# Antibody mutations against Parvimonas micra acyl carrier protein

The serine of the Asp-Ser-Leu motif, where acyl carrier proteins typically bear their phosphopantetheine arm, lies at one edge of this site on the Parvimonas micra acyl carrier protein. The surrounding surface is mostly helical, mixing acidic side chains with leucines and isoleucines. The binder is an antibody Fv. All structures and binding outcomes here are computational estimates, and none has been measured.

Target sequence: MLEKVREILVESLNIEGSEVVPTARLNEDLGIDSLSSIELALEIESEFDIKIEDEELMKLQTVQDVIDIINSKTK

Starting Fv: VH: EVQLQQSGGELAKPGASVKMSCKSSGYTSSKIKMHWAKQAAGAGLEWIGYIIPGYGLAAYNAAFKGKATLAADKSSSTAYMAAAALTSEDSAVYYCARGLGRPMDYWGQGTTLTVSS VL: DVLMTQAPLTLPVSLGDQASISCRSSQALLGKRGSKYLEWYLQKPGQSPALLIYKASNLFSGVPDRFSGSGSGTDFTLKISRVEAEDLGVYYCFQSLHRPYTFGGGTKLEIK

Folding the sequences together gives this model.
């Protein structure tokens, strides 16, 4: 799962792949701002055929949080 | 059926501002990107940027930062592009286009802006 | 910015001819997940651009199968197996991987 999330971040947001580790903070460590957060969420919804509610999106702070929400919605 | 209906043509004086609209129908627009593009006479197409209407968040081509401002009114399914400090170089047809993810699958009919010299 | 270079600038044809239009990008358009972020649009005279092909080779809904797209890396081609009158206009390639997104300069398909 981590590798799939890394590929999305690298491709969609031009994040350096080596910086994408589970503990990396989306904003503070990876520089993902509000627009990029929405774009990430939309890309994940499309890639995994899931729906992320706005309240859930606001709670995502690390790469691990992204992995956890994908896993919780994909069995 | 997806439809994008743009506002009518505009004639403006140098230094003025203009605001044009793009009303969408036939789909739920809140999470779907609305792109804008410029086509000057005798020139090709330039990508201006997009807005995600439900969030009011926009991305811009740096060449249009400070010139163009994108906005949306979710309740009316209408996206807007404003252009400020107009010059004759801003005379063009402006298109809105719906994002199919990244490609632009349906386009409005265009709004012609003429800035008098 | 990614420079998109189309050739030829003008392509004169007779109806029924095969036509081929090239598009080259200054950077690769292959995403990490394997998609090729190259689109083709047709702008018929007096009309808005219309999507023909997305992700280099996928025909958009309603586009006739006489159109095909191919290519990889930085080198892409649009082909029309038999040109019809409704195919005349200006063809634009467009890259949607690298911001700012950019169009090619256009190829005008016209009657000899």
């Amino acid at each position: 799962m981590l590798e799939k999330v890394r590929e999305i971040l690298v491709e969609s947001l031009n994040i350096e792949g080596s910086e994408v580790v589970p503990t990396a903070r989306l904003n503070e460590d990876l520089g993902i701002d509000s627009l990029s957060s929405i774009e990430l969420a939309l890309e994940i919804e499309s890639e995994f055929d899931i729906k992320i509610e706005d309240e859930e999106l606001m709670k995502l702070q690390t790469v691990q949080d992204v992995i956890d929400i994908i896993n919780s919605k994909t069995k | 059926e997806v439809q994008l209906q743009q506002s009518g043509g505009e004639l403006a004086k140098p230094g003025a501002s203009v605001k044009m609209s793009c009303k969408s129908s036939g789909y739920t627009s809140s999470k779907i990107k609305m792109h804008w593009a410029k086509q000057a006479a005798g020139a090709g197409l330039e990508w201006i940027g997009y807005i995600i209407p439900g969030y009011g968040l926009a991305a811009y081509n740096a060449a249009f930062k400070g010139k163009a401002t994108l906005a949306a009114d979710k309740s009316s399914s209408t996206a807007y592009m404003a252009a400020a400090a107009l010059t004759s170089e801003d005379s063009a047809v402006y298109y809105c286009a719906r994002g199919l993810g990244r490609p632009m699958d349906y386009w409005g009919q265009g709004t012609t802006l003429t800035v008098s010299s | 910015d990614v420079l998109m270079t189309q050739a030829p600038l003008t392509l004169p044809v007779s109806l029924g001819d095969q036509a081929s239009i090239s598009c080259r990008s200054s950077q690769a358009l292959l995403g990490k997940r394997g998609s090729k972020y190259l689109e083709w649009y047709l702008q018929k005279p007096g009309q808005s651009p219309a999507l023909l092909i997305y992700k280099a080779s996928n025909l958009f809904s309603g586009v006739p199968d006489r159109f095909s797209g191919s290519g990889s890396g930085t080198d892409f081609t649009l082909k029309i197996s038999r040109v019809e009158a409704e195919d005349l206009g200006v063809y634009y390639c467009f890259q949607s991987l690298h911001r700012p997104y950019t169009f090619g300069g256009g190829t005008k398909l016209e009657i000899k």

HC and LC mark the antibody's heavy and light chains, each numbered sequentially; residues without either label belong to the target. Each step is compared with the working design, the best one so far.

## HC Leu57 to Phe

HC Leu57, in CDR-H2, rests against Ser34 and Leu35. With Phe here, the Fv is expected to be a much weaker binder and is not carried forward. No reliable pose emerges, perhaps because a rigid ring fits this spot less well than leucine.

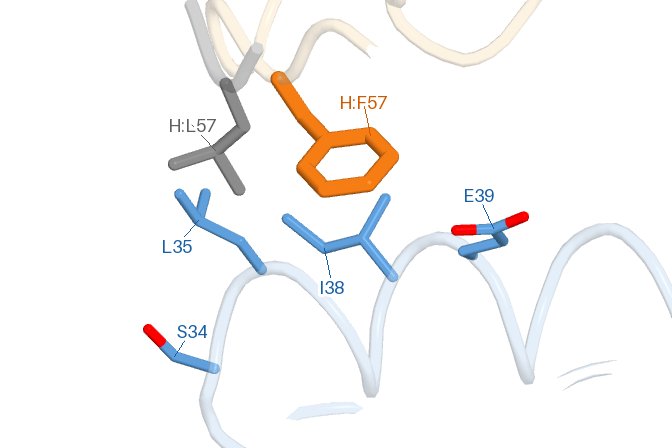
HC Leu57 to Phe near Ser34, Leu35, Ile38 and Glu39, with the old side chain gray, the new one orange and target residues blue. These views use one predicted model apiece and draw its polar contacts as dashes; the discussion ignores those that don't recur across predictions.

## HC Tyr55 to Ile

HC Tyr55, also in CDR-H2, lies against Ile38 and Asp54 and hydrogen bonds to the latter. Ile underperforms badly in silico and is dropped. The complex cannot be placed with confidence; plausibly, Ile lacks both the ring's reach and a donor for Asp54.

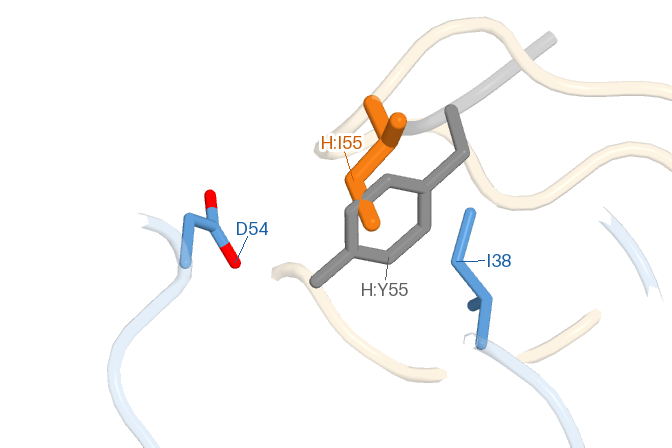
HC Tyr55 to Ile, with Ile38 and Asp54.

## LC Lys32 to Glu

In CDR-L1, LC Lys32 contacts Glu7, Val10 and Glu11, and its backbone hydrogen bonds to Glu11. The mutation is computed to be favorable, and Glu joins the working design. The contacts are unchanged, so they do not explain the gain, which is surprising for an acid beside two target glutamates.

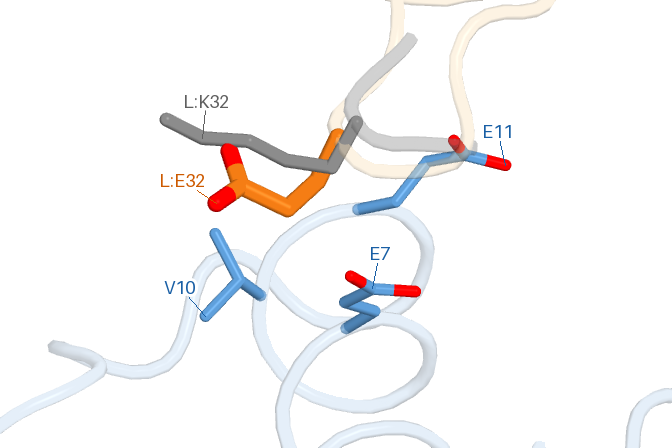
LC Lys32 to Glu, with Glu7, Val10 and Glu11.

## LC Gly34 to Thr and LC Leu97 to Phe

LC Gly34 in CDR-L1 and LC Leu97 in CDR-L3 each only graze Glu11. The pair is computed to be strongly unfavorable and is discarded. Its binding mode is uncertain. Both mutations add bulk near Glu11, so either could crowd the loops.

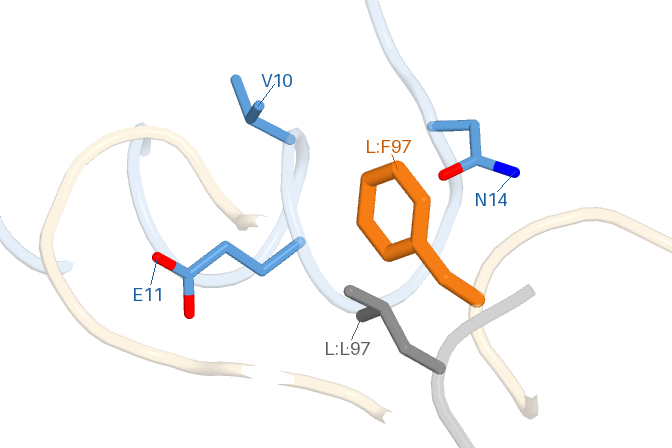
LC Leu97 to Phe, with Val10, Glu11 and Asn14.

## HC Ile52 to Ser

HC Ile52, in CDR-H2, makes light contact with Leu35, Ile38, Glu39 and Leu42. Ser is expected to give a far weaker binder, so Ile stays. The modelling finds no dependable pose. A small polar residue probably leaves this largely hydrophobic patch poorly covered.

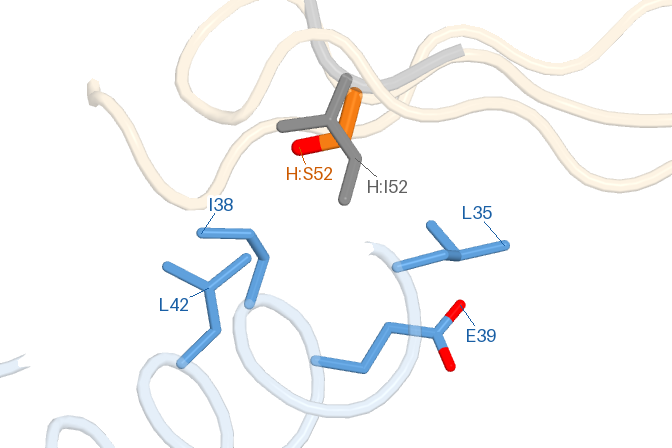
HC Ile52 to Ser, overlaid on the earlier pose, with Leu35, Ile38, Glu39 and Leu42.

## HC Arg102 to Lys and LC Leu97 to Ile

HC Arg102, in CDR-H3, brushes Glu11, Ser12 and Glu43, while LC Leu97 just reaches Glu11. Together the mutations underperform by a wide margin in silico, and neither is kept. No clear pose results. Charge and hydrophobicity are preserved, which suggests that shape matters at one position or both.

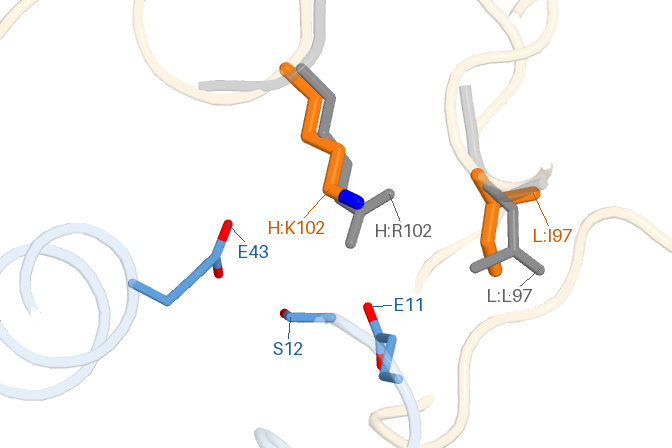
HC Arg102 to Lys and LC Leu97 to Ile, with Glu11, Ser12 and Glu43.

## HC Tyr55 to Lys

This step replaces the ring that meets Ile38 and hydrogen bonds to Asp54. Lys is computed to be highly unfavorable and is rejected, with no trustworthy pose. Although it could pair with Asp54, its flexible chain may be a poor substitute against Ile38.

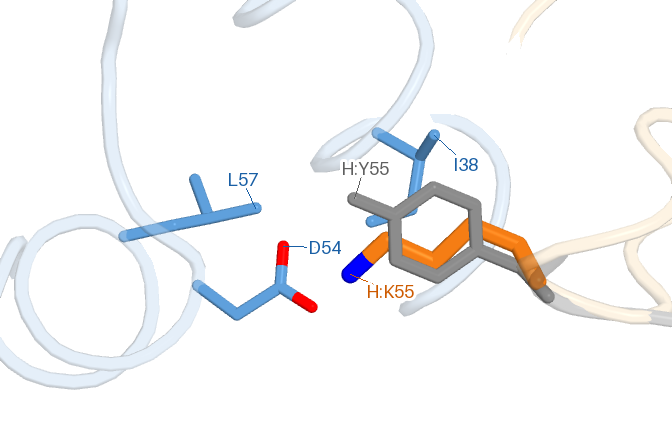
HC Tyr55 to Lys, overlaid on the earlier pose, with Ile38, Asp54 and Leu57.

## HC Ala58 to Lys and LC Glu32 to Tyr

HC Ala58, in CDR-H2, is at the fringe of Leu35, and LC Glu32 lies along Glu7, Val10 and Glu11. The variant is expected to be a much weaker binder and is set aside. Its placement is unresolved, and either of the larger side chains could be responsible.

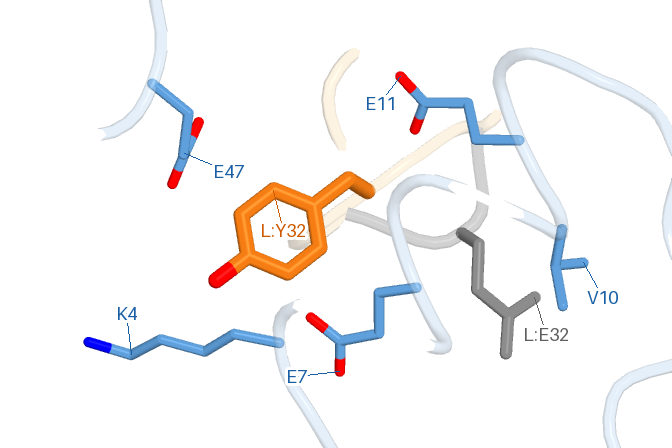
LC Glu32 to Tyr, overlaid on the earlier pose, with Lys4, Glu7, Val10, Glu11 and Glu47.

## HC Tyr55 to Phe and LC Arg99 to His

HC Tyr55 offers its hydroxyl to Asp54, and LC Arg99, in CDR-L3, forms a salt bridge with Glu39. In silico this combination greatly underperforms the working design, which stands.

HC Phe55 still meets Ile38 and Asp54 but has no hydrogen bond, and LC His99 makes no lasting contact. HC Ser30 gains a hydrogen bond to Asp54, and HC Lys31 settles against Ile38 and Ala41. These gains apparently cannot offset the lost polar interactions, whose separate costs are unknown.

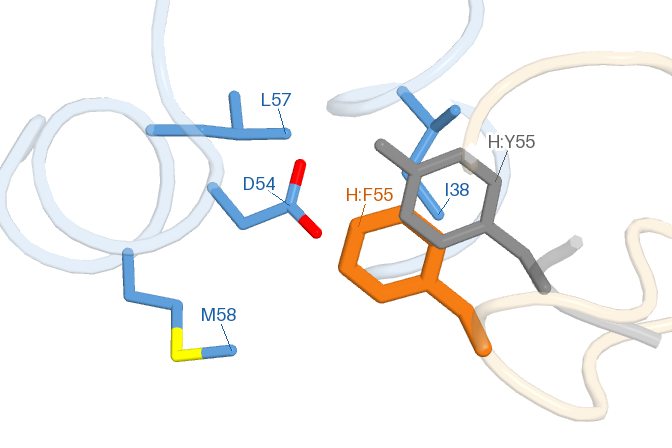
HC Tyr55 to Phe, with Ile38, Asp54, Leu57 and Met58.

## HC Arg102 to His and LC Tyr37 to His

HC Arg102 sits loosely by Glu11, Ser12 and Glu43; LC Tyr37, in CDR-L1, touches and hydrogen bonds to Glu11. The double mutation is computed to be very unfavorable and is abandoned. No convincing complex forms in the model. Histidine is shorter than either residue and mostly neutral, so it may serve these acids poorly.

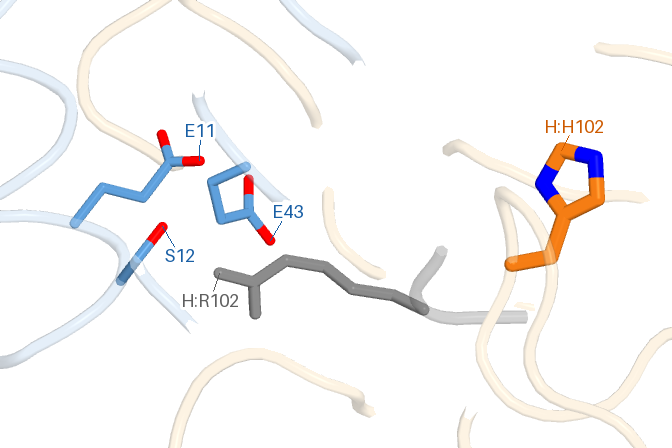
HC Arg102 to His, overlaid on the earlier pose, with Glu11, Ser12 and Glu43.

## HC Arg102 to Glu

Here HC Arg102, close to Glu11, Ser12 and Glu43, changes alone. A far weaker binder is expected, and Arg is retained. The pose becomes unreliable, plausibly because a negative charge now faces two target glutamates. Even a lightly contacting residue can be sensitive to mutation.

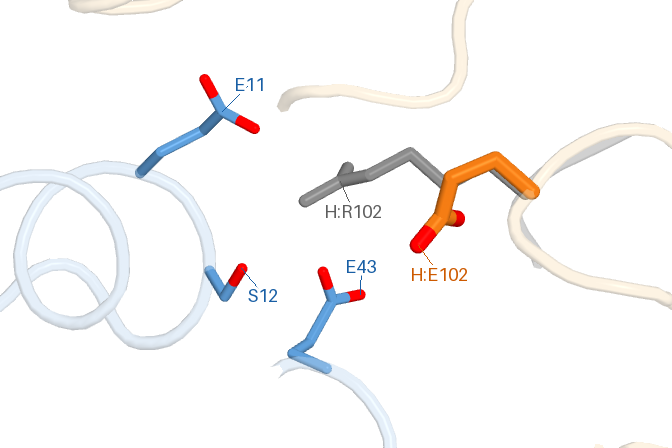
HC Arg102 to Glu, overlaid on the earlier pose, with Glu11, Ser12 and Glu43.

## LC Glu32 to Lys and LC Arg99 to His

LC Glu32, beside Glu7, Val10 and Glu11, reverts to its starting residue, and LC Arg99, the partner of Glu39, becomes His. The pair underperforms severely in silico and is not adopted. No pose is well defined. Undoing the earlier gain and removing the salt bridge may both contribute.

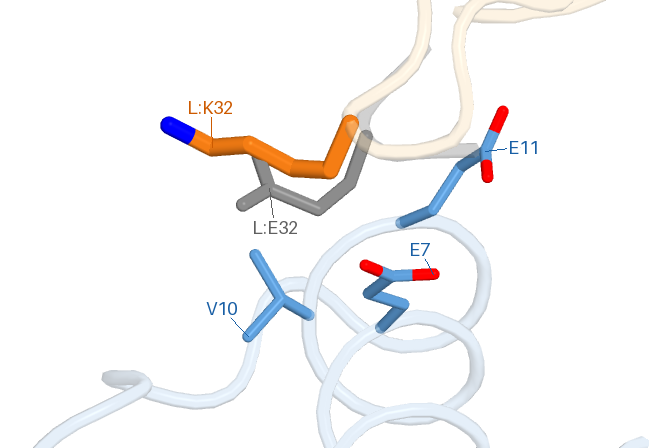
LC Glu32 to Lys, with Glu7, Val10 and Glu11.

## HC Tyr50 to Arg

HC Tyr50, in CDR-H2, hydrogen bonds to Glu39. Arg is computed to be strongly unfavorable, so Tyr remains. The variant has no credible pose. Arg could complement Glu39, but LC Arg99 already does, and another positive charge may be hard to accommodate.

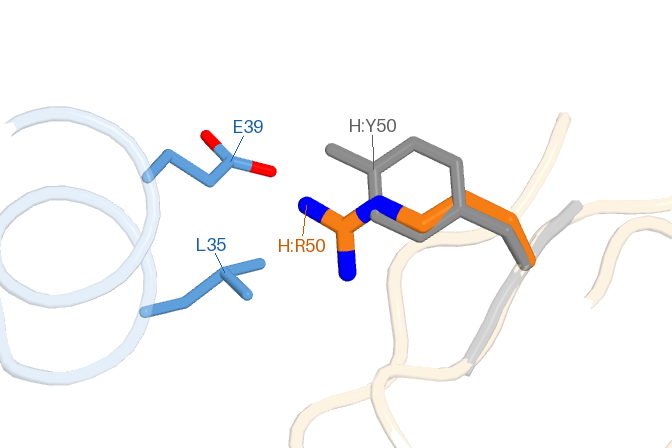
HC Tyr50 to Arg, overlaid on the earlier pose, with Leu35 and Glu39.

## HC Tyr55 to Arg

HC Tyr55 spans Ile38 and Asp54. With Arg, the Fv is expected to be a much weaker binder and is passed over. Its position on the target is uncertain. Taken with Ile, Lys and the Phe pairing, this suggests the spot wants a ring and a hydroxyl together.

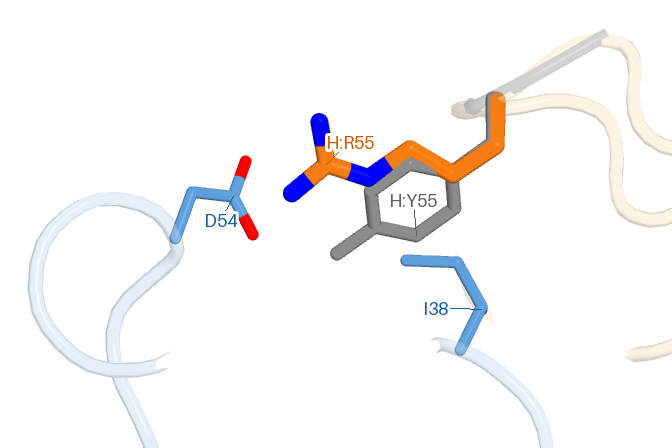
HC Tyr55 to Arg, overlaid on the earlier pose, with Ile38 and Asp54.

## HC Arg102 to Tyr and LC Glu32 to Lys

HC Arg102 skims Glu11, Ser12 and Glu43, and LC Glu32 contacts Glu7, Val10 and Glu11. This variant heavily underperforms in silico, leaving the working design as it is. No dependable pose is found. Every replacement of HC Arg102 has fared poorly, though here the LC reversion may share the blame.

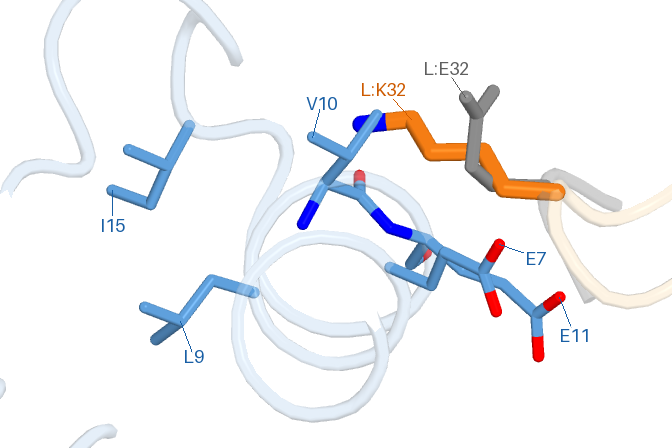
LC Glu32 to Lys, overlaid on the earlier pose, with Glu7, Leu9, Val10, Glu11 and Ile15.

## HC Gly101 to His and LC His98 to Arg

Neither HC Gly101 in CDR-H3 nor LC His98 in CDR-L3 has a persistent target contact. The variant is expected to be a stronger binder, and both mutations enter the working design.

LC Arg98 hydrogen bonds to the backbone of Val10 and Glu11 and lies against Asn14, while HC His101 lightly touches Ser46. HC Lys33 also gains contact and a salt bridge with Glu39. Longer side chains seem to extend the interface, although neither mutation is tested alone.

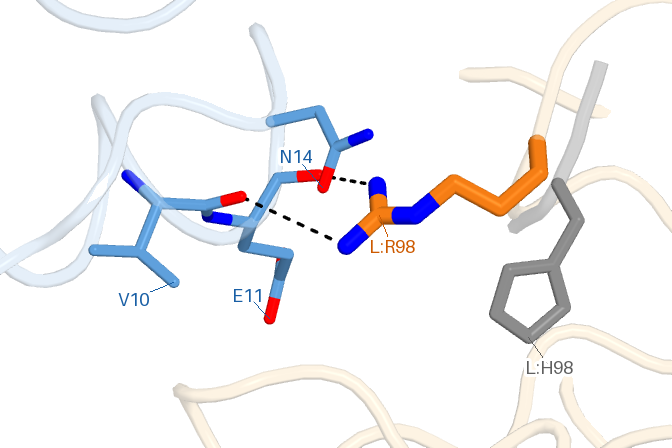
LC His98 to Arg, with Val10, Glu11 and Asn14.

## HC Tyr55 to Phe and LC Gly34 to Ser

HC Tyr55 covers Ile38 and hydrogen bonds to Asp54; LC Gly34 is marginally in contact with Glu11. The combination is computed to be highly unfavorable and is dropped.

HC Phe55 keeps the packing without the hydrogen bond, and LC Ser34 has no stable contact. HC Lys31 gains a hydrogen bond to the target's Ile52 backbone, HC His101 meets Ser46 more closely, and HC Arg102 pairs with Glu43. However, HC Lys33 loses packing with Glu39, and LC Glu32 with Val10 and Glu11. The missing hydroxyl, common to both Phe55 variants, is a likely cause.

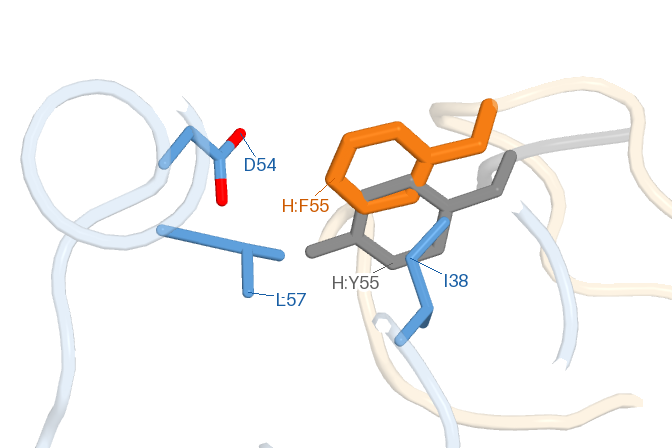
HC Tyr55 to Phe, with Ile38, Asp54 and Leu57.

## HC Asp105 to Glu and LC Gly34 to Ser

HC Asp105, in CDR-H3, has no regular target contact, and LC Gly34 grazes Glu11. This pair outperforms the working design in silico, and both mutations are kept.

HC Glu105 stays clear of the target, and LC Ser34 only brushes Glu11. Elsewhere, HC Ser30 hydrogen bonds to Asp54, and HC Lys31 gains contact with Ile38 and a hydrogen bond to the target's Ile52 backbone. HC Lys33 and HC Tyr50 lose packing with Glu39, as does HC Tyr55 with Asp54. The benefit looks indirect and cannot be assigned to either mutation. That LC Ser34 is tolerated here strengthens the case against HC Phe55.

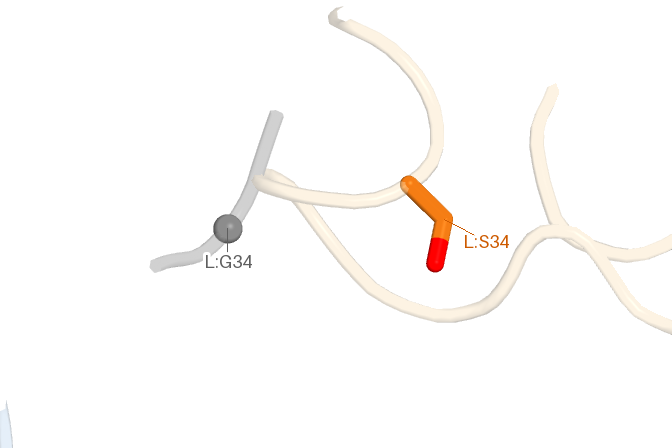
LC Gly34 to Ser, with the old binder overlaid on the new pose and no target residue near enough to draw.

## The resulting design

The best design carries HC Gly101 to His, HC Asp105 to Glu, LC Lys32 to Glu, LC Gly34 to Ser and LC His98 to Arg. It is expected to be a much stronger binder than the starting Fv, and its interface is modelled with confidence.

Final Fv: VH: EVQLQQSGGELAKPGASVKMSCKSSGYTSSKIKMHWAKQAAGAGLEWIGYIIPGYGLAAYNAAFKGKATLAADKSSSTAYMAAAALTSEDSAVYYCARGLHRPMEYWGQGTTLTVSS VL: DVLMTQAPLTLPVSLGDQASISCRSSQALLGERSSKYLEWYLQKPGQSPALLIYKASNLFSGVPDRFSGSGSGTDFTLKISRVEAEDLGVYYCFQSLRRPYTFGGGTKLEIK

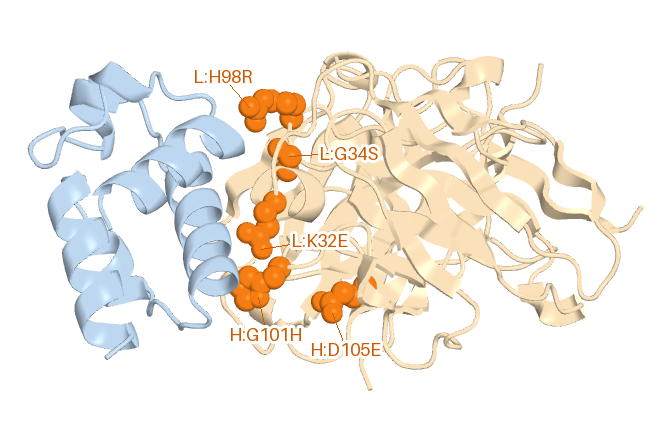
The final complex, with the target pale blue, the binder pale orange and the mutated side chains as orange spheres.

## What this target wants from a binder

The predictions favor close hydrophobic cover over Leu35, Ile38 and Leu42, supplied by HC Leu57, HC Ile52 and HC Leu100, with HC His101 reaching Leu42, Glu45 and Ser46. They also favor tyrosines that both pack and hydrogen bond: HC Tyr55 bonds to Asp54, HC Tyr50 to Glu39, and LC Tyr37 to Ser12 and Glu43.

Long basic side chains serve the surrounding acids. In the final model, HC Lys31 pairs with Glu45, LC Arg33 with Glu7, Glu11 and Glu47, LC Lys36 with Glu43, and LC Arg99 with Glu39. LC Arg98 adds a hydrogen bond to the Glu11 backbone.

Positive charge is not favored everywhere: Glu is preferred over Lys at LC position 32, and basic residues are poor replacements for HC Tyr50 and HC Tyr55. The predictions also argue against Phe for HC Leu57, Ser for HC Ile52, and replacing HC Arg102. The favorable mutations leave the CDR-H2 residues in place and fall in CDR-L1, CDR-L3 and CDR-H3, mostly at positions that had little or no target contact.